Substitutions in an antibody Fv against a bacterial DUF1987 domain-containing protein

The target is a DUF1987 domain-containing protein from a Bacteroidota bacterium, and the binder is an antibody Fv. Residues are numbered sequentially along each chain shown.

Target sequence: MELLRIESTKFTPGILLDPHTHVLEFYGFSLPENAIEFYDPVIHWIANYKNKILSMSAFPNIHVIFKFSYFNSSSLRKIIEIFGHFSELYHKGVPITISWQYDSEDLSMAESGKEIGEIAKIPVTLVAYN

Starting antibody: VH: QVQLQESGGGLVQPRGSLKLSCAASGFTFDIYEENWVRQAPGKGLEWVARIYGIGYLEATYYADSVRDRFTISRDDSQSMLYLQMNNLKTEDTGIYYCVRRLLIFKQEYWGQGTTLTVSS VL: DIQLTQSPSSLAVSAGEKVTMNCKSSQNLQDEGKIYIFLAWYRQKPGQSPKLLIYWYYKRYSGVPDRFTGSGSGTDFTLTISSVQAEDLAVYYCKQRSGTTTFGGGTKLEIK

Folding the sequences together gives this model.
Amino acid sequence: MELLRIESTKFTPGILLDPHTHVLEFYGFSLPENAIEFYDPVIHWIANYKNKILSMSAFPNIHVIFKFSYFNSSSLRKIIEIFGHFSELYHKGVPITISWQYDSEDLSMAESGKEIGEIAKIPVTLVAYN
Amino acid sequence: QVQLQESGGGLVQPRGSLKLSCAASGFTFDIYEENWVRQAPGKGLEWVARIYGIGYLEATYYADSVRDRFTISRDDSQSMLYLQMNNLKTEDTGIYYCVRRLLIFKQEYWGQGTTLTVSS
Amino acid sequence: DIQLTQSPSSLAVSAGEKVTMNCKSSQNLQDEGKIYIFLAWYRQKPGQSPKLLIYWYYKRYSGVPDRFTGSGSGTDFTLTISSVQAEDLAVYYCKQRSGTTTFGGGTKLEIK
């Protein structure tokens, strides 16, 4: 399974999914013109990654890092879909952690991380920066 | 015009059952949380249950006082929120409010409440 | 679970006076190294549904007059009404959402 890398732009997030280190990163601005077109390849990669992890005899530690500066509602729906895969890993006993990083002055972003974790029934660690 | 309207309250004997409904109208597409909050006569507010409204994921949360007796549910096609209440106790008596909070727009709406009386 | 204790349980003031009421949590609502606090204030006028006044402990909800101010940190939170008006006759509740959701017992405000 190969590493997935998408470089950030002014309007689309950077994404780095490393299946060898098990560090999964999402950052920047999420305002894609077509959220389905942007996120579906990412979601397919994550679904395949999830299935490979669940087939293993011993589970690795997985570290997921979100550091969005902003996202719109169409992106939020896709982010929740991504969290659904992480939630399945979590509830099947995989040692997965989710770090939701936010600017200390952006309480709306902090609240969004808490709410998404509640929607997906997976613990989310909120981490302020600045 | 955005509205939440509760219904289904009434008089019920202890250990009885009742289903409350909340009709939502005037809302646009958004991701939201829905709650039931109750208030006993002359008392303060008590959160009862929460459900999140997004299609294939459904997460529910309950206060300890109602866990295993109450079930929160929703029907998105009819814009309805429900609270199924079983094994009712006199301490469940009160006004029941439905509450919707929009996650993106950070707006919060309350219904007018419906009254449940549990008495023998 | 997190318990919220409101004080005073009731008070009476004249119109135009400043009012301060408190909400104390049984646990620190602010994680180490984080500044977010999910504490809210509500006003319930006689015979009405509760209305949100303040969220994130300090932020006024849409349409809430400037006379309402929220502040606090850690375990101690305050709602201040700078110049009480007759329409402010109500019970005021704090609410937290750091884990499950809980309300305080309320502070009843009466106008002399």
């Amino acid at each position: 399974m190969e590493l997935l890398r998408i470089e950030s732009t002014k309007f689309t997030p950077g994404i780095l999914l490393d299946p060898h280190t098990h560090v999964l990163e999402f950052y920047g601005f999420s305002l894609p013109e077509n959220a389905i077109e942007f996120y579906d390849p990412v979601i397919h990669w994550i679904a395949n990654y999830k299935n490979k992890i669940l087939s293993m005899s011993a589970f690795p530690n997985i570290h997921v890092i979100f550091k969005f500066s902003y996202f719109n509602s169409s992106s939020l729906r896709k982010i929740i879909e991504i969290f659904g895969h992480f939630s399945e890993l979590y509830h099947k006993g995989v040692p997965i952690t989710i770090s939701w990083q936010y600017d200390s002055e952006d309480l709306s972003m902090a609240e969004s991380g808490k709410e998404i974790g509640e929607i997906a029934k997976i613990p989310v660690t909120l981490v302020a920066y600045n | 015009q955005v509205q939440l309207q509760e219904s289904g309250g009434g008089l019920v004997q202890p250990r009885g059952s009742l289903k409350l409904s909340c009709a939502a109208s005037g809302f646009t597409f958004d991701i939201y949380e829905e709650n039931w909050v109750r208030q006993a006569p002359g008392k303060g507010l008590e959160w009862v249950a929460r459900i999140y409204g997004i299609g294939y994921l459904e997460a529910t949360y309950y206060a300890d006082s109602v866990r295993d007796r109450f079930t929160i549910s929703r029907d998105d096609s009819q814009s309805m929120l429900y609270l199924q209440m079983n094994n009712l106790k006199t301490e469940d008596t009160g006004i029941y409010y439905c509450v919707r909070r929009l996650l993106i727009f950070k707006q919060e709406y309350w219904g007018q409440g419906t009254t449940l009386t549990v008495s023998s | 679970d997190i318990q919220l204790t409101q004080s005073p349980s009731s008070l009476a003031v004249s119109a135009g006076e400043k009012v301060t009421m408190n909400c104390k949590s049984s646990q620190n609502l602010q994680d180490e190294g984080k500044i977010y606090i999910f504490l809210a204030w509500y006003r319930q006028k006689p015979g009405q549904s509760p209305k949100l006044l303040i969220y994130w402990y300090y932020k006024r909800y849409s349409g809430v007059p400037d006379r309402f101010t929220g502040s606090g940190s850690g375990t101690d939170f305050t709602l201040t009404i700078s110049s009480v008006q007759a329409e402010d006759l109500a019970v005021y509740y704090c609410k937290q959402r750091s884990g499950t959701t809980t309300f305080g017992g309320g502070t009843k405000l009466e106008i002399k």

The structures and outcomes described here were all computed, not measured, so whether any of these antibodies binds in reality is unknown.

The first candidate carried heavy-chain p.Leu57Tyr + p.Ala59Gly + p.Ile104Val, a combination predicted to be unfavorable for binding relative to the starting antibody. In CDR-H2, Leu57 had rested on target Ile80 and Gly84, whereas Tyr57 kept only Gly84. Ala59 had contacted Ile119 and Lys121, and Gly59 merely grazed them. In CDR-H3, Val104 kept Ser73 but lost Leu76. Each change gave up some contact, probably because two of the new side chains were smaller and the third was more polar, but the three were not separated. The starting antibody remained the current lead.

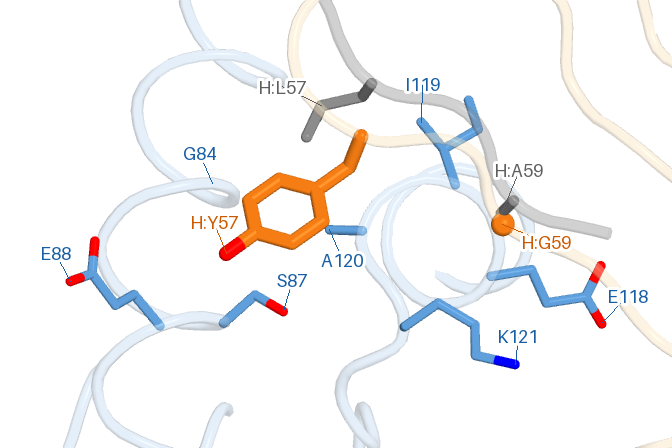
Heavy-chain p.Leu57Tyr and p.Ala59Gly near target Gly84, Ile119 and Lys121, with the old side chains in gray, the new ones in orange and the target's residues in blue. The close-ups each come from a single predicted structure, whose polar contacts are dashed; only those that persist from model to model count as bonds in the text.

The computed binding call for heavy-chain p.Phe29Asp against the target was a gain. Phe29, in CDR-H1, had made only marginal contact with target Arg77. Asp29 made no steady contact of its own, but the neighboring heavy-chain Asp30 now formed a salt bridge with Arg77, while Leu57 lost its contact with Ile80. A plausible reading is that a small polar residue suited this charged edge better than a large aromatic ring with little to pack against. The substitution was carried forward into the new lead.

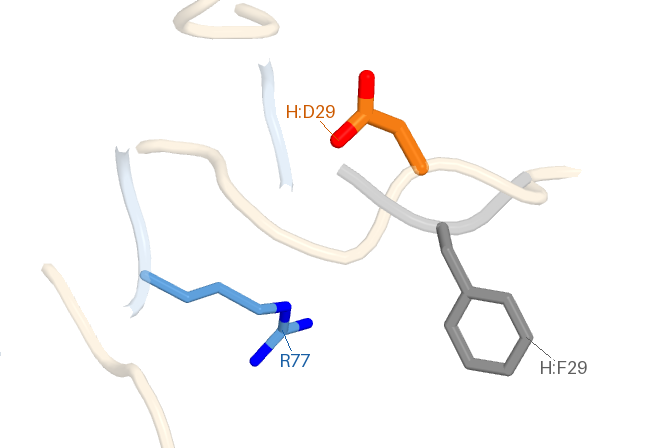
Heavy-chain p.Phe29Asp near target Arg77.

It was binding to the target that was assessed for the light-chain p.Lys34Glu candidate; the variant was predicted to bind about as strongly as the current lead. Residue 34 lies in CDR-L1, and neither the lysine in the lead nor the glutamate that replaced it held a steady contact with the target. Reversing the charge therefore had little nearby to act on, which may be why the prediction hardly moved. The substitution was not kept.

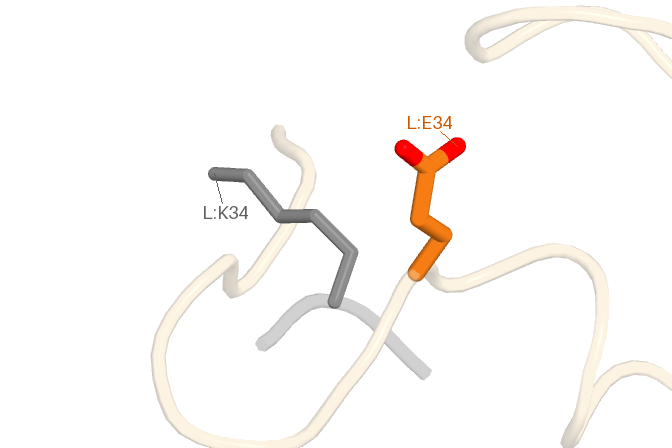
Light-chain p.Lys34Glu, with no target residue close enough to be drawn.

Heavy-chain p.Tyr52Ile was predicted to be favorable for binding. Tyr52, in CDR-H2, had hydrogen-bonded to target Glu118 and lain against Glu118 and Ile119. Ile52 gave up the hydrogen bond, kept Ile119 and reached Glu115. Elsewhere in the heavy chain, Leu57 regained Ile80, Ile104 touched Phe71 and Lys106 touched Ser108, although light-chain Arg97 lost its salt bridge with Glu115. An aliphatic side chain beside Ile119 was perhaps worth more than the polar bond it replaced. This candidate became the current lead.

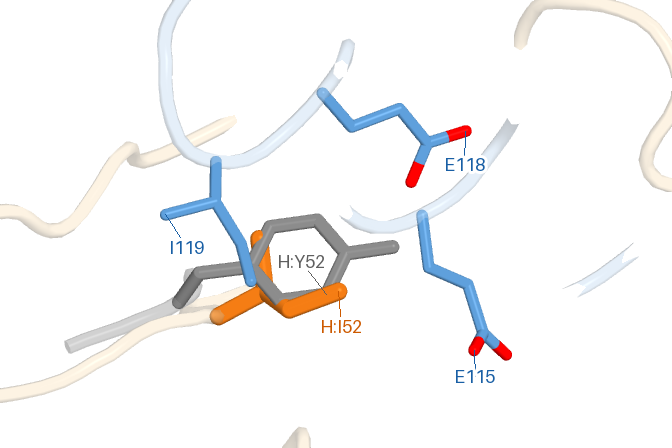
Heavy-chain p.Tyr52Ile near target Glu115, Glu118 and Ile119.

The computed binding call for light-chain p.Gly33Ile against the target was a loss. Gly33, in CDR-L1, had no steady contact, while Ile33 settled against target Tyr102 and Leu126. Light-chain Ile37 also gained Glu111, and heavy-chain Leu103 gained Leu76. Against this, heavy-chain Lys106 lost both Ser108 and its salt bridge with Glu115, and Ala59 lost Ile119. The added bulk may have cost more at these other positions than its own contacts returned. The glycine was retained.

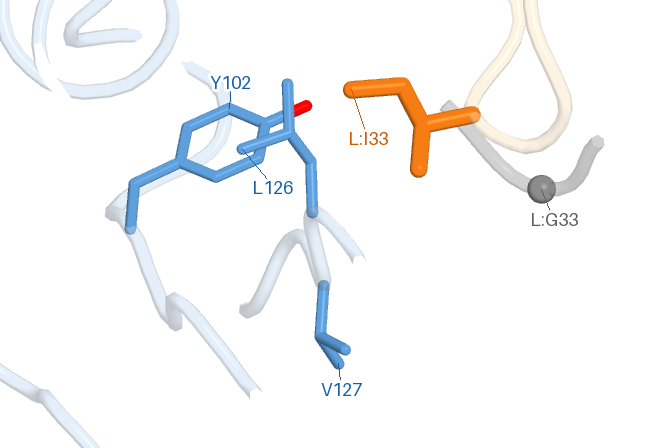
Light-chain p.Gly33Ile near target Tyr102, Leu126 and Val127.

It was binding to the target that was assessed for the heavy-chain p.Ile104Leu candidate; the variant was predicted to bind about as strongly as the current lead. Ile104, in CDR-H3, contacted target Phe71, Ser73 and Leu76, and Leu104 kept all three while adding Asn72. Heavy-chain Arg101 lost its salt bridge with Glu111, Lys106 lost Ser108, and light-chain Tyr58 lost Leu107. The two side chains are equal in size and similarly greasy, which fits the small effect. The lead stayed unchanged.

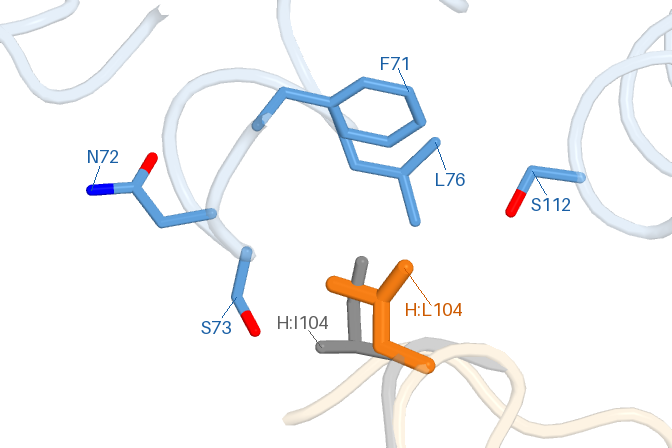
Heavy-chain p.Ile104Leu near target Phe71, Asn72, Ser73 and Leu76.

Light-chain p.Gly33Leu was predicted to be unfavorable for binding. This was the CDR-L1 glycine again, and here the new leucine lay against target Lys114, while light-chain Ile35 gained Leu107. Heavy-chain Leu57 lost Ile119 and Ala120. Like isoleucine, leucine won contacts of its own without improving the prediction, which suggests that a bulky side chain is poorly accommodated here. Gly33 was kept once more.

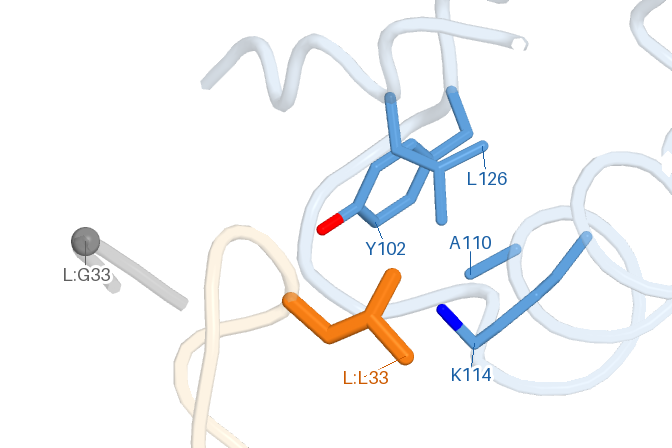
Light-chain p.Gly33Leu near target Tyr102, Lys114 and Leu126, with the old binder laid onto the new pose.

The computed binding call for heavy-chain p.Leu57Arg against the target was no change. In the lead, Leu57 contacted target Ile80, Ile119 and Ala120. Arg57 held on to Ile80 and touched Gly84, but left the other two, and heavy-chain Tyr61 lost Glu118. The long carbon chain of arginine could plausibly stand in for part of the leucine's greasy contact. The substitution was not adopted.

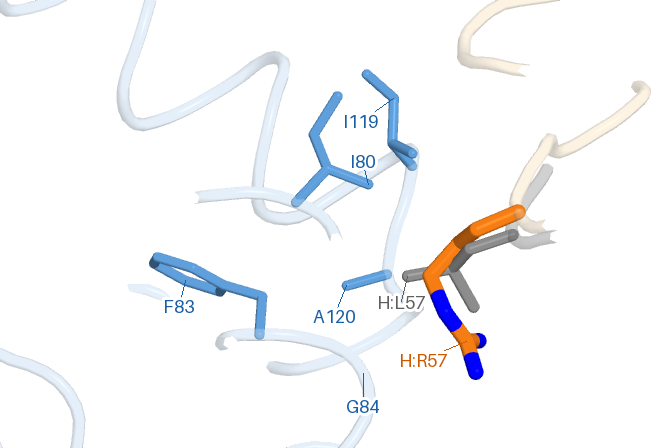
Heavy-chain p.Leu57Arg near target Ile80, Gly84, Ile119 and Ala120.

It was binding to the target that was assessed for the light-chain p.Tyr36Asp candidate; the variant was predicted to bind about as strongly as the current lead. Tyr36, in CDR-L1, had rested on target Tyr102 and Leu126, and Asp36 touched nothing steadily. Losing an aromatic contact without a visible penalty suggests that this contact contributed little. The lead kept its tyrosine.

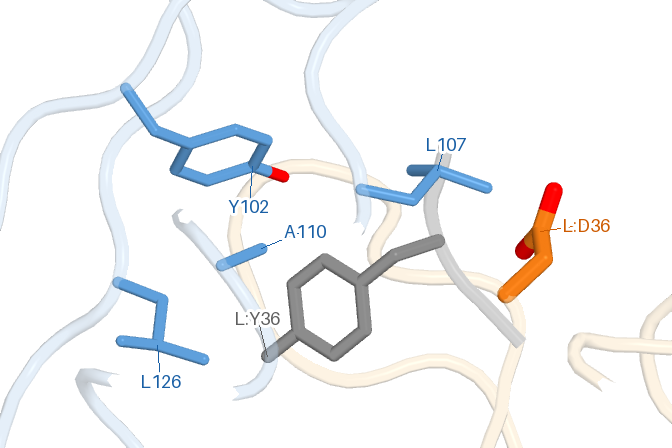
Light-chain p.Tyr36Asp near target Tyr102, Leu107 and Leu126.

Heavy-chain p.Leu103Trp + light-chain p.Tyr58Arg + light-chain p.Arg97Val was predicted to be unfavorable for binding. In CDR-H3, Trp103 spread from target Glu115 alone to Leu76, Glu115, Ile116 and Ile119. In CDR-L2, Arg58 only grazed Leu107, which Tyr58 had packed against. In CDR-L3, Val97 lost a backbone hydrogen bond to Lys114 and a salt bridge with Glu118. Valine carries no charge to offer Glu118, a likely contributor, though the three substitutions were never tested apart. None was carried forward.

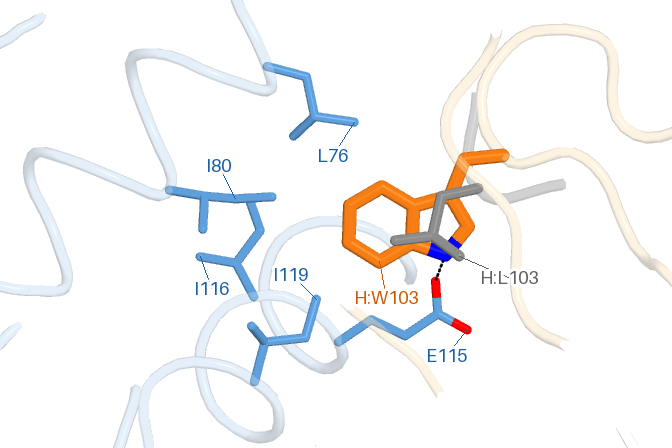
Heavy-chain p.Leu103Trp near target Leu76, Glu115, Ile116 and Ile119.

The computed binding call for light-chain p.Tyr36Trp against the target was no change. The larger ring did not keep the tyrosine's contacts with target Tyr102 and Leu126, and light-chain Tyr58 also lost Leu107. With aspartate and tryptophan both scarcely moving the prediction, position 36 appeared tolerant of very different side chains. The current lead stood.

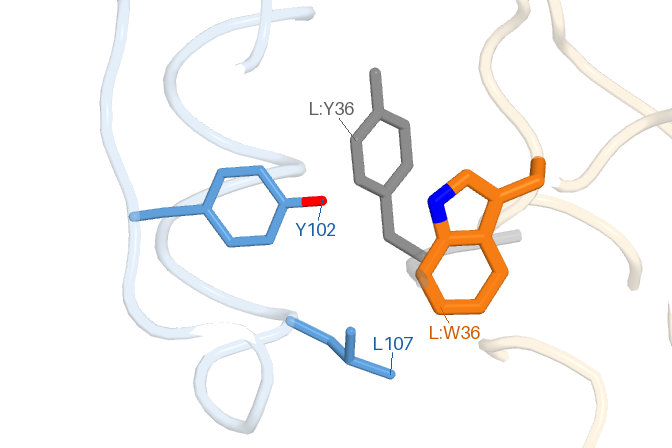
Light-chain p.Tyr36Trp near target Tyr102 and Leu107, with the old binder laid onto the new pose.

It was binding to the target that was assessed for the heavy-chain p.Tyr56Met + light-chain p.Tyr36Asp + light-chain p.Phe38Leu variant; the variant was predicted to bind more strongly than the current lead. In CDR-H2, Met56 gave up the tyrosine's contact with target Glu81. In CDR-L1, Leu38 kept the phenylalanine's contacts with Glu111 and Lys114, while Asp36 again touched nothing. Heavy-chain Ile54 gained Arg77, but Leu57 lost Ile119 and Ala120. Since p.Tyr36Asp alone had been neutral, the gain probably depended on one or both of the other substitutions; the contacts do not show which. All three entered the new lead.

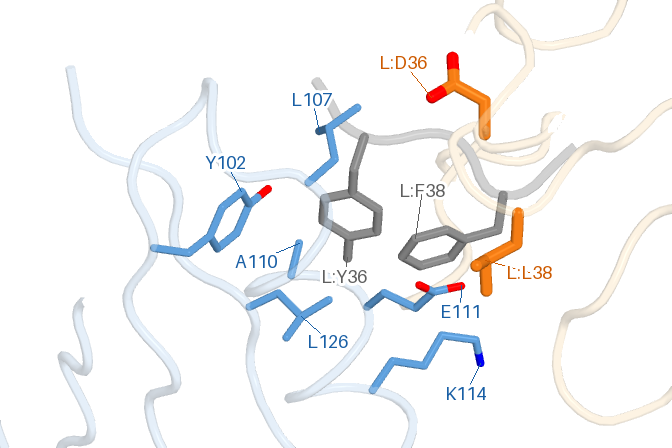
Light-chain p.Tyr36Asp and p.Phe38Leu near target Tyr102, Glu111, Lys114 and Leu126.

Heavy-chain p.Ile31Tyr + p.Arg50His + p.Gly53Ala was predicted to be strongly unfavorable for binding. In the lead, Ile31 of CDR-H1 contacted target Leu76, Arg77 and Ile80, while Arg50 and Gly53 of CDR-H2 made slight contact with Glu118 and Ile119. None of the three replacements could be placed reliably in the model, so their contacts cannot explain the large drop, nor can it be assigned to any one of them. The lead was unchanged.

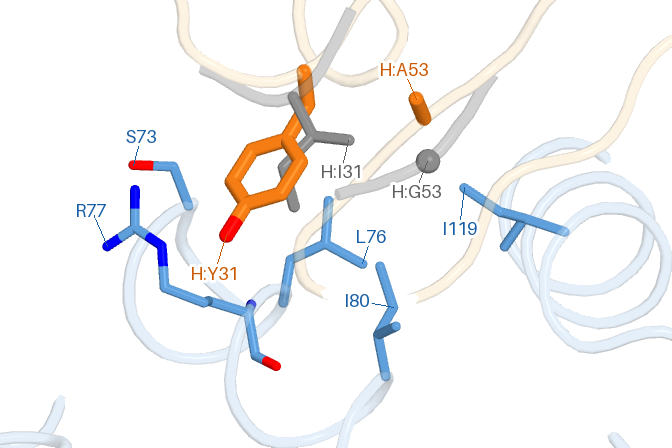
Heavy-chain p.Ile31Tyr and p.Gly53Ala near target Leu76, Arg77, Ile80 and Ile119.

The computed binding call for heavy-chain p.Asp30Leu + p.Arg50Asn + p.Ile54Leu against the target was a large loss. Leu30 lay against target Arg77 in place of a backbone hydrogen bond, Asn50 lost the slight contact with Glu118, and Leu54 kept Arg77 but not Ile80. Heavy-chain Asp29 also lost its salt bridge with Arg77. Removing negative charge near Arg77 and positive charge near Glu118 may have contributed, but the shares are unknown. All three substitutions were dropped.

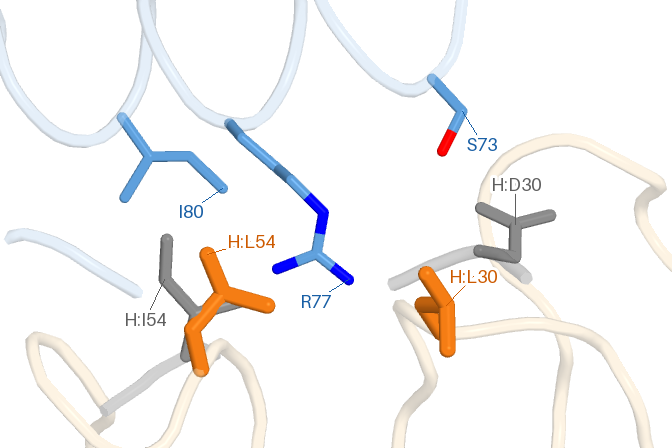
Heavy-chain p.Asp30Leu and p.Ile54Leu near target Ser73, Arg77 and Ile80.

It was binding to the target that was assessed for the heavy-chain p.Ile31Val candidate; the variant was predicted to bind about as strongly as the current lead. Val31 kept target Leu76 and Ile80 and lost only Arg77. Valine is slightly smaller but just as aliphatic, which fits the near-equal result. Ile31 stayed.

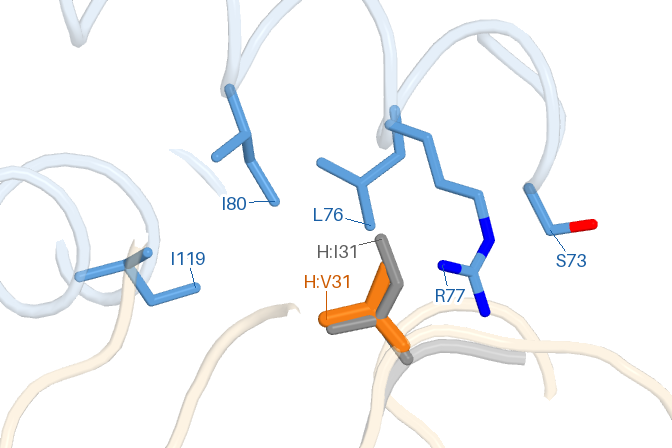
Heavy-chain p.Ile31Val near target Leu76, Arg77 and Ile80.

Heavy-chain p.Asp29Ser was predicted to be neutral for binding. Asp29 had by now formed a salt bridge with target Arg77, which Ser29 replaced with marginal contact to Ser73 and Arg77. That bridge therefore seemed to add little, and a small polar residue appeared sufficient. Asp29 was retained.

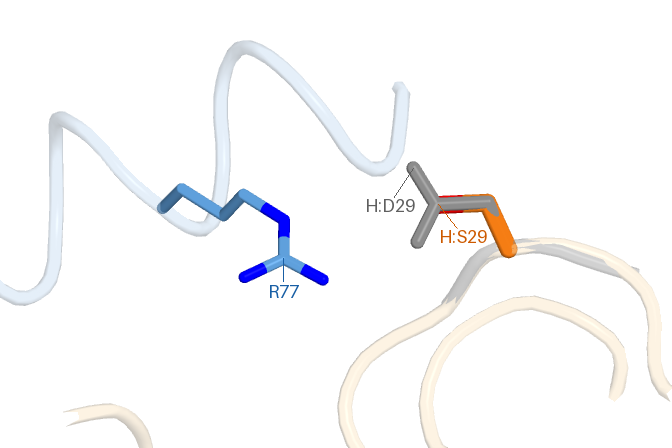
Heavy-chain p.Asp29Ser near target Arg77.

The best design overall was thus the lead carrying heavy-chain p.Phe29Asp + p.Tyr52Ile + p.Tyr56Met and light-chain p.Tyr36Asp + p.Phe38Leu, predicted to bind far more strongly than the starting antibody.

Final antibody: VH: QVQLQESGGGLVQPRGSLKLSCAASGFTDDIYEENWVRQAPGKGLEWVARIIGIGMLEATYYADSVRDRFTISRDDSQSMLYLQMNNLKTEDTGIYYCVRRLLIFKQEYWGQGTTLTVSS VL: DIQLTQSPSSLAVSAGEKVTMNCKSSQNLQDEGKIDILLAWYRQKPGQSPKLLIYWYYKRYSGVPDRFTGSGSGTDFTLTISSVQAEDLAVYYCKQRSGTTTFGGGTKLEIK

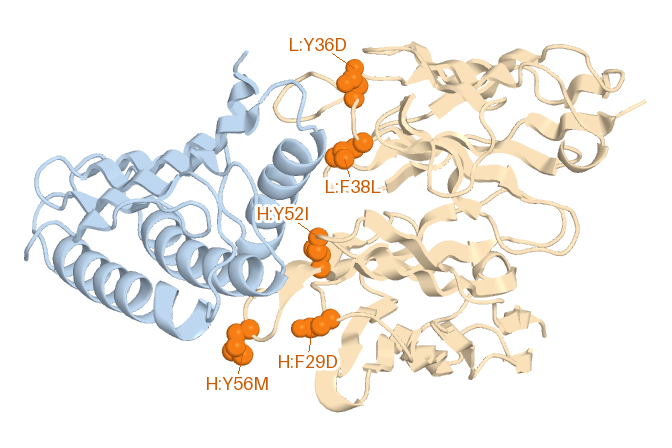
The whole final complex, with the target in pale blue, the binder in pale orange and the side chains that differ from the start as orange spheres.

Taken together, the predictions favored a binder that sets aliphatic side chains against the target's greasy patches and basic ones against its acidic helix. Heavy-chain positions 31, 52, 54 and 104 met Leu76, Ile80, Ile119 and their neighbors. Isoleucine served at all four; valine was tolerated at 31 and leucine at 104. Position 57 accepted leucine or arginine. Heavy-chain Arg101 and Lys106, with light-chain Arg97, faced Glu111, Glu115 and Glu118; the first two were never varied, and Arg97 was changed only in a losing combination. Near Arg77, a small polar residue was favored over phenylalanine at heavy-chain 29. Light-chain 38 kept its contacts as leucine, while light-chain 36 had no clear preference. The predictions advised against isoleucine or leucine at light-chain 33, where glycine was best. They also urged caution at heavy-chain Arg50, which was altered in both of the severe losses, though never alone.